Side-chain substitutions in a nanobody against a KilA-N domain-containing protein

The target, from unclassified Okeania: MHYIEHSVRELVVTQRHSDGYINATKLARAYKNKTGKYKNPNSWFEKDRTNEYIELLSDKTRIEVYHLVEKKGEGKNQQVWIHPKLAVSFAMWLSPEFEMMVSEWVEQWLFTNQKPAIQEPIKLHPYQRVWYERLRLFEEKTKLPKGRWCVFEEVGKLMRNLESNNVSLHE

The starting binder, a 113-residue nanobody: EVQLVESGGGVVQPGGSLRLSCVASRITSSLNNMAWYRQTPGNQRDWLATITKSGFQIYADSVKGRFTVSRDNAKNTVYLQMNSLRPEDTALYYCRDSFSPYWGQGTLVTVSS

Predicted starting complex, target first:
Amino acid sequence: MHYIEHSVRELVVTQRHSDGYINATKLARAYKNKTGKYKNPNSWFEKDRTNEYIELLSDKTRIEVYHLVEKKGEGKNQQVWIHPKLAVSFAMWLSPEFEMMVSEWVEQWLFTNQKPAIQEPIKLHPYQRVWYERLRLFEEKTKLPKGRWCVFEEVGKLMRNLESNNVSLHE
Amino acid sequence: EVQLVESGGGVVQPGGSLRLSCVASRITSSLNNMAWYRQTPGNQRDWLATITKSGFQIYADSVKGRFTVSRDNAKNTVYLQMNSLRPEDTALYYCRDSFSPYWGQGTLVTVSS
């Protein structure tokens, strides 16, 4: 099983690479470590709004409820893994800061699985990286079949290769 | 081993009412979130309603206002009150613990003249 590791101060919150599920147990620990406040994940799971969201998500995605919230282990060693959309909802309940942070993790995961992300530091080129990322987001937003998205992915790979070889891309 | 038995199905005229029951034989703790589904031949099971441990009721748009889910924790029983029944409500009805993979046999509801 491959994991994406997200650092929150000295703690790590894990996300499964294959399906984007986030370890809610570790996320709650990270919140306590950062803020000093304990918020019991069971309190979130018992909220009426949370249960309504879970049922609607289950119906829309056709993923059964017991798969949206995966409990692994027992007792103090129990780990709870939750669907990416539930993870954003849980983070929103924790704090606005955690909502933004987890939303970014889910977005980054989507880019990794759909198209290789550019791993350079944030240094905005006039139009090349923005063009590449806009094409990827456009395909996802329009729900194009994966085959058609592969065409956009190949163009993105070419653009990155040209940048790596100090070739300036012009319109 | 969780065992759920649905009952209360039958034949009813359009506009009629039925009350379905779902009795759990598991005794170790109170029922969790419980849900009702239905299925017609050749189709996937459709979610209808869920009642949480606390009694909060959640409905699919297709049955909102016509169906009511309720629970009696002392009897480990969940109910589905179905009013204003239509021919398209004809289906096999199932109850289920939302956190369990197991399905029962279901109870058949037929709405016809």

The site was largely helical, with an acidic stretch (target D48, E52, E55 and D59) beside a more hydrophobic patch (target V65, Y66 and V69). The binder's CDR2 lay along the acidic stretch and its CDR3 against the patch. Binder N33 hydrogen-bonded to target N51, while binder D46 and R96 formed salt bridges with target R62 and E64, respectively.

Numbering runs sequentially along each chain, without an antibody scheme. Every substitution was made in the binder, and each candidate was compared with the parent sequence, the best design up to that point. All structures and outcomes here are model predictions, untested by experiment.

1. The first candidate carried I58V in CDR2, where isoleucine had packed against target N51, E52 and E55. Following this substitution, the complex was predicted to be less stable. Valine, one carbon shorter, reached only E52, so lost packing was the likely cause. The parent sequence was kept.

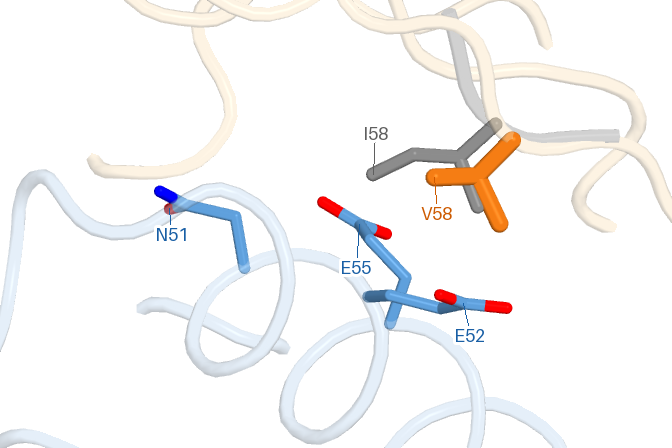
I58V beside target N51, E52 and E55, with the old side chain gray, the new one orange and target residues blue. These views use one predicted model apiece and draw its polar contacts as dashes; the discussion ignores those that don't recur across predictions.

2. Next came S29V+F56S+F99W. Binder S29 had made no lasting contact, F56 had rested on target D48, and F99 on target V65. The variant was predicted to bind about the same and was not adopted. In a shifted pose, S56 hydrogen-bonded to D48, W99 covered target V65 and V69, and V29 stayed uninvolved. Binder K53 gained a salt bridge to target E46, but binder T50 and I58 lost contacts with target E55. Gains and losses may have cancelled.

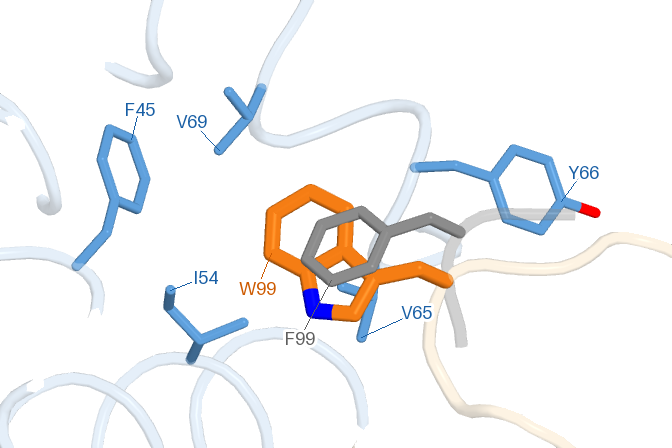
F99W with target V65, Y66 and V69.

3. R96Y+S98W+S100V altered CDR3, where R96 had paired with target E64, S98 had packed against target V65, and S100 had grazed target Y66. With these substitutions, predicted affinity fell sharply, and the parent sequence stood. No reliable binding pose emerged. Removing the charge pair or forcing tryptophan into a serine's space could each have been responsible.

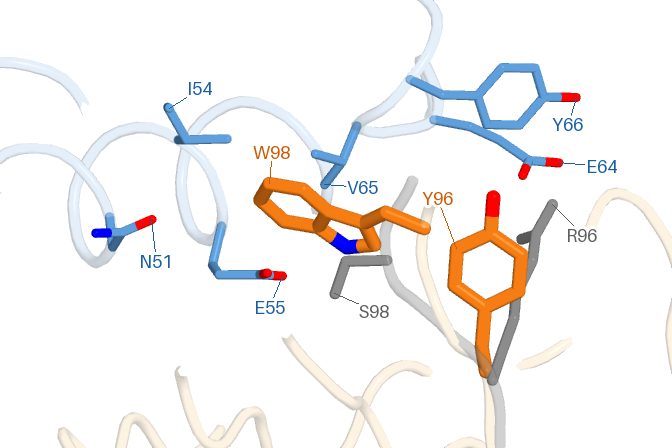
S98W and R96Y laid onto the earlier design's pose, near target E55, E64, V65 and Y66.

4. In I58V+F99W+Y102Q, binder I58 had touched target N51, E52 and E55, F99 had touched target V65, and Y102 had lacked a steady partner. This candidate was predicted to bind better and became the parent sequence. The pose shifted, W99 spread across target V65, Y66 and V69, and binder W47 gained target L56. V58 again touched only E52, and Q102 made no steady contact. The broad indole ring plausibly suited the hydrophobic patch, though this combination could not assign credit.

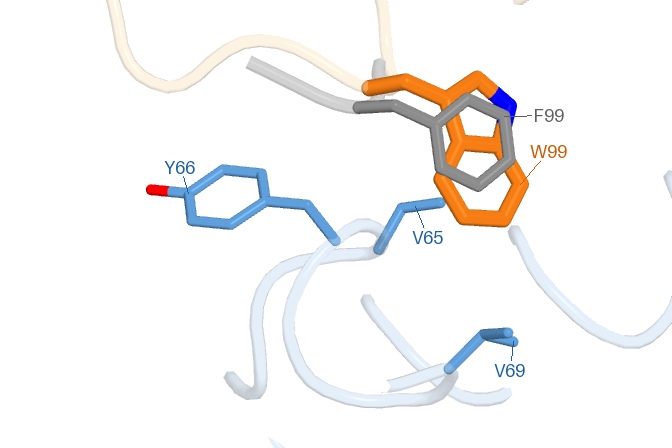
F99W with target V65, Y66 and V69.

5. F56H+S100K replaced a phenylalanine now lying against target D48 and E52, and a serine at the edge of target Y66. Relative to the parent sequence, the pair raised predicted affinity, and both were carried forward. H56 kept the packing on D48 and hydrogen-bonded to E52, while K100 still only brushed Y66. Binder V58 gained target L56, and binder W47 lost target E55. A polar ring may suit carboxylates better, and lysine's charge may complement the acidic site, but the two effects were not separated.

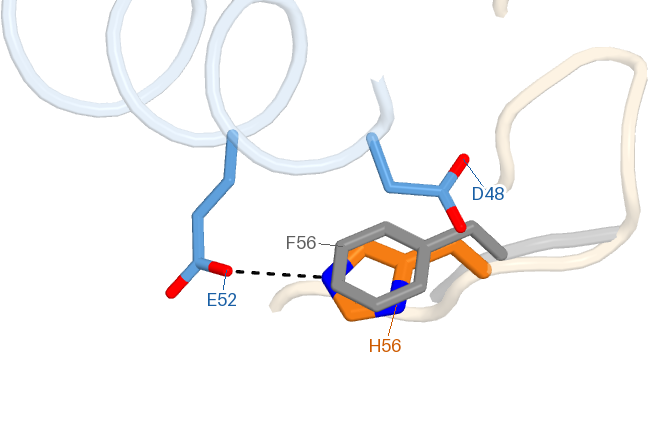
F56H with target D48 and E52.

6. W99F changed only the tryptophan spanning target V65, Y66 and V69. Following it, the modelled complex was much less stable, so W99 stayed. Phenylalanine reached V65 alone, and binder V58 lost target L56, although binder W47 regained target E55. This single substitution showed that W99 mattered in this background, probably because its larger ring covered more of the patch.

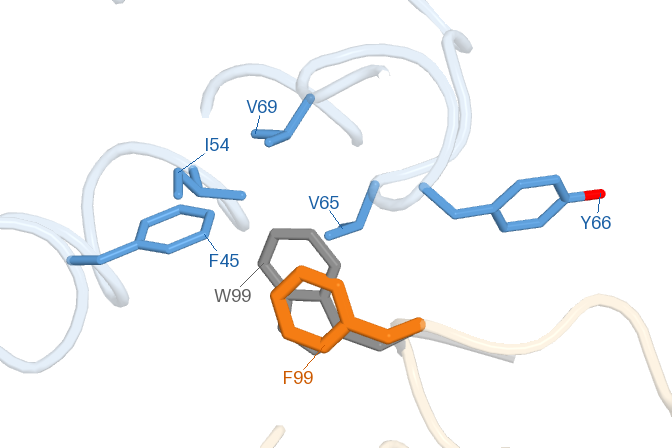
W99F with target V65, Y66 and V69.

7. S54T+S98I+W99Y involved three contacts. Binder S54 had hydrogen-bonded to target D48, S98 had hydrogen-bonded to target E55 while touching V65, and W99 had covered the hydrophobic patch. The variant was predicted to bind far worse and was discarded. Its pose was too uncertain to read. Isoleucine lacks serine's hydroxyl and tyrosine is smaller than tryptophan, either of which may have hurt.

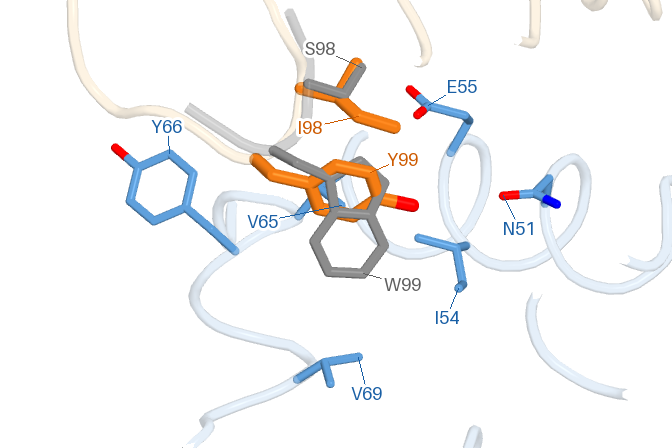
W99Y and S98I laid onto the earlier design's pose, near target E55, V65, Y66 and V69.

8. H56S+W99R replaced the histidine at target D48 and E52 and the tryptophan on target V65, Y66 and V69. With this pair, computed affinity dropped steeply, leaving the parent sequence in place. The binder found no convincing orientation. Flexible, charged arginine was probably a poor substitute for an indole on this patch, and serine may have been too short to reach E52.

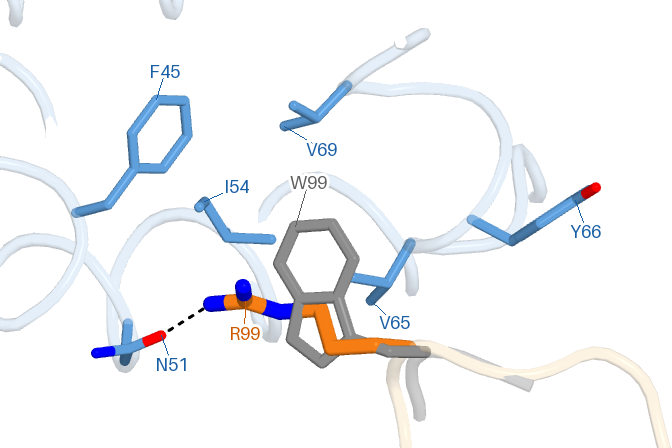
W99R with target V65, Y66 and V69.

9. Before T50V+P101D, binder T50 had both packed against and hydrogen-bonded to target E55, and P101 had rested on target Y66. The candidate was expected to bind much worse and was set aside. V50 kept the packing but had no hydroxyl for the bond. D101 still touched Y66 and hydrogen-bonded to it, yet binder W99 lost Y66 and binder S98 lost target V65. Removing proline may have loosened CDR3, and aspartate added negative charge near an acidic surface.

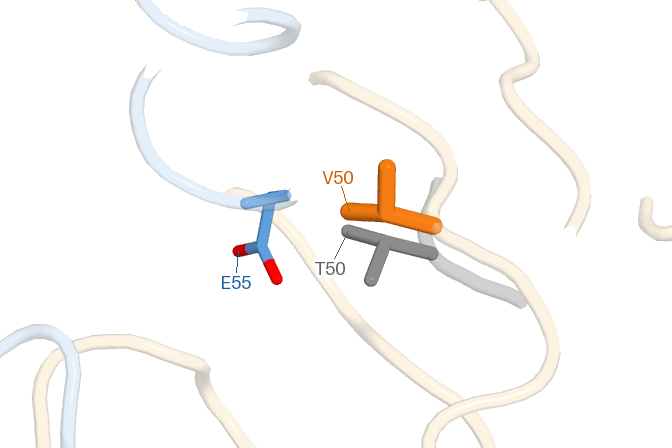
T50V with target E55.

10. T50V+R96K+P101F changed the binder's partners for target E55, E64 and Y66, respectively. Against the parent sequence, it greatly lowered predicted affinity and was not kept. In a shifted pose, V50 lacked the hydrogen bond and K96 only skimmed E64. F101 packed against Y66, but binder W99 no longer did. A new bond from binder N33 to target E55 apparently could not compensate. Lysine preserved the charge but perhaps lacked arginine's reach and geometry.

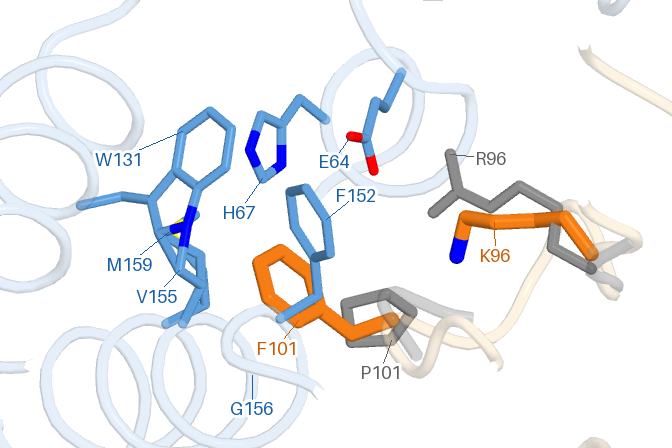
P101F and R96K, with the old binder laid onto the new pose, near target E64, H67, W131 and F152.

11. T50S+S54N+S98A targeted three hydroxyl-bearing residues: T50 and S98 had hydrogen-bonded to target E55, and S54 to target D48. Following these substitutions, the complex was predicted to be far less stable, and the parent sequence remained. No pose could be trusted. Alanine cannot make the side-chain bond, and the other changes altered shape, so several small disruptions may have accumulated.

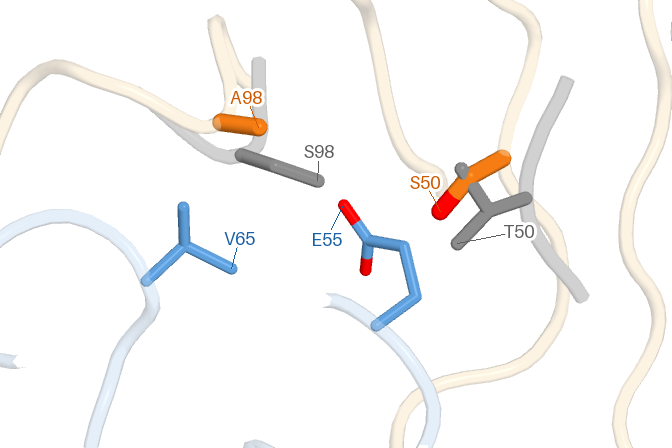
S98A and T50S with target E55 and V65.

12. T52L changed a CDR2 threonine that had been only lightly touching target D48 and N51. The variant was predicted to bind better and became the parent sequence. Leucine packed against both residues. Its longer side chain probably filled spare room without sacrificing a hydrogen bond, illustrating that polar residues also offer surface for packing.

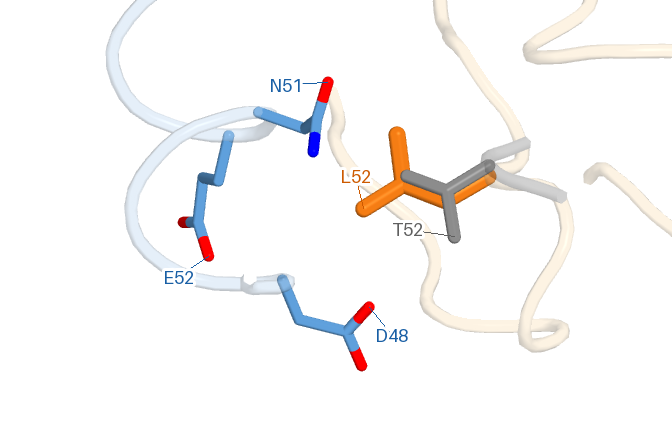
T52L with target D48, N51 and E52.

13. L52P+S98G replaced that leucine, on target D48 and N51, and the serine contacting target E55 and V65. With both changes, modelled affinity fell a long way, and neither was retained. There was no dependable pose. Proline restricts the backbone and glycine frees it, so both loops may have changed shape besides losing side-chain contacts.

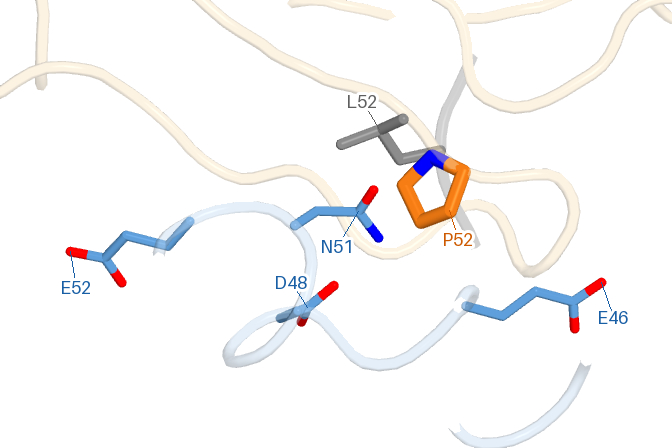
L52P with target D48, N51 and E52.

14. In S54G+V58I+S98G, binder S54 had bonded to target D48, V58 had touched target E52 and L56, and S98 had contacted target E55 and V65. This candidate was expected to bind far worse and was dropped. The pose moved, G54 lost contact, I58 touched only E52, and binder H56 lost its bond to E52. G98 formed a backbone-to-backbone hydrogen bond with target Y66, which seemingly could not replace the lost side-chain bonds.

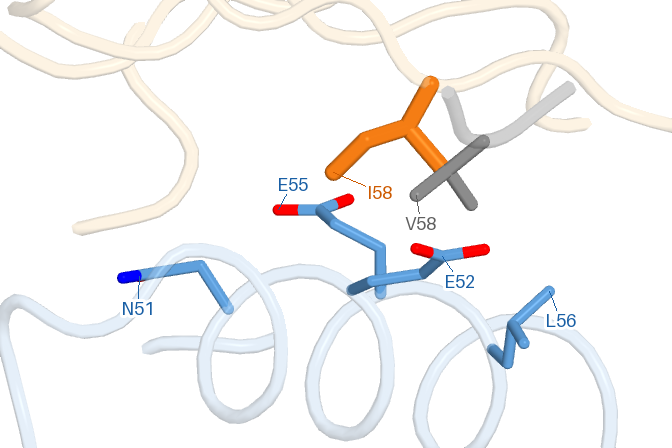
V58I with target N51, E52, E55 and L56.

15. R96W replaced the arginine paired with target E64. Compared with the parent sequence, it lowered predicted affinity severely and was not adopted. No credible pose remained. With only one residue changed, the loss traced to position 96, probably through the missing salt bridge, the added bulk, or both.

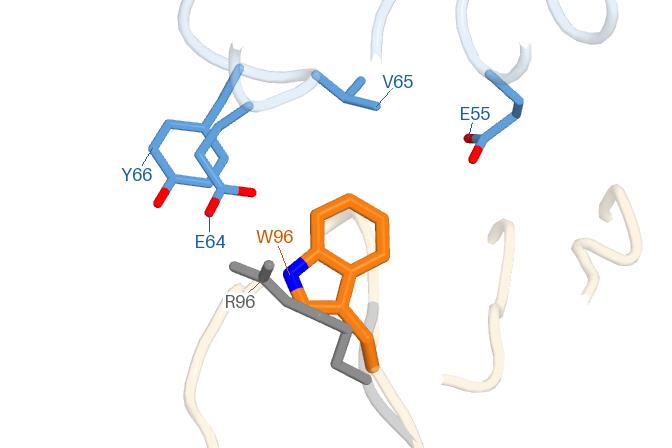
R96W laid onto the earlier design's pose, near target E55, E64, V65 and Y66.

The best design was candidate 12, carrying T52L+F56H+I58V+F99W+S100K+Y102Q. It had a confidently modelled interface and was predicted to bind far better than the starting nanobody.

Its sequence: EVQLVESGGGVVQPGGSLRLSCVASRITSSLNNMAWYRQTPGNQRDWLATILKSGHQVYADSVKGRFTVSRDNAKNTVYLQMNSLRPEDTALYYCRDSWKPQWGQGTLVTVSS

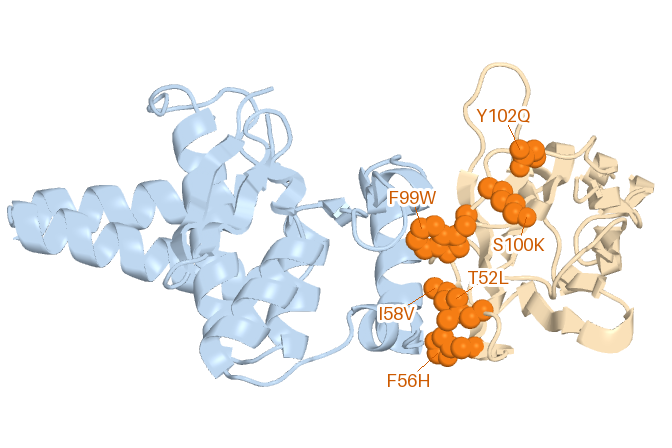
The whole final complex, with the target pale blue, the binder pale orange and side chains differing from the start as orange spheres.

For this target, the predictions favored tryptophan at binder position 99, covering target I54, V65, Y66 and V69; arginine at 96, paired with target E64; and leucine at 52, against target D48 and N51. Single substitutions supported each of these.

Evidence from combined substitutions favored hydrogen-bond donors facing the target's acidic stretch: binder T50 and S98 for E55, S54 for D48, and H56 for E52. It also favored keeping binder P101 against target Y66. Binder position 58 took a branched hydrophobic residue, with valine unfavorable alone but present in the best design. The contacts of binder N33, R45, D46 and W47 were never probed by substitution.

The predictions argued against shrinking W99, replacing R96, removing the hydroxyls that met target carboxylates, and introducing glycine or proline at the loop positions tried.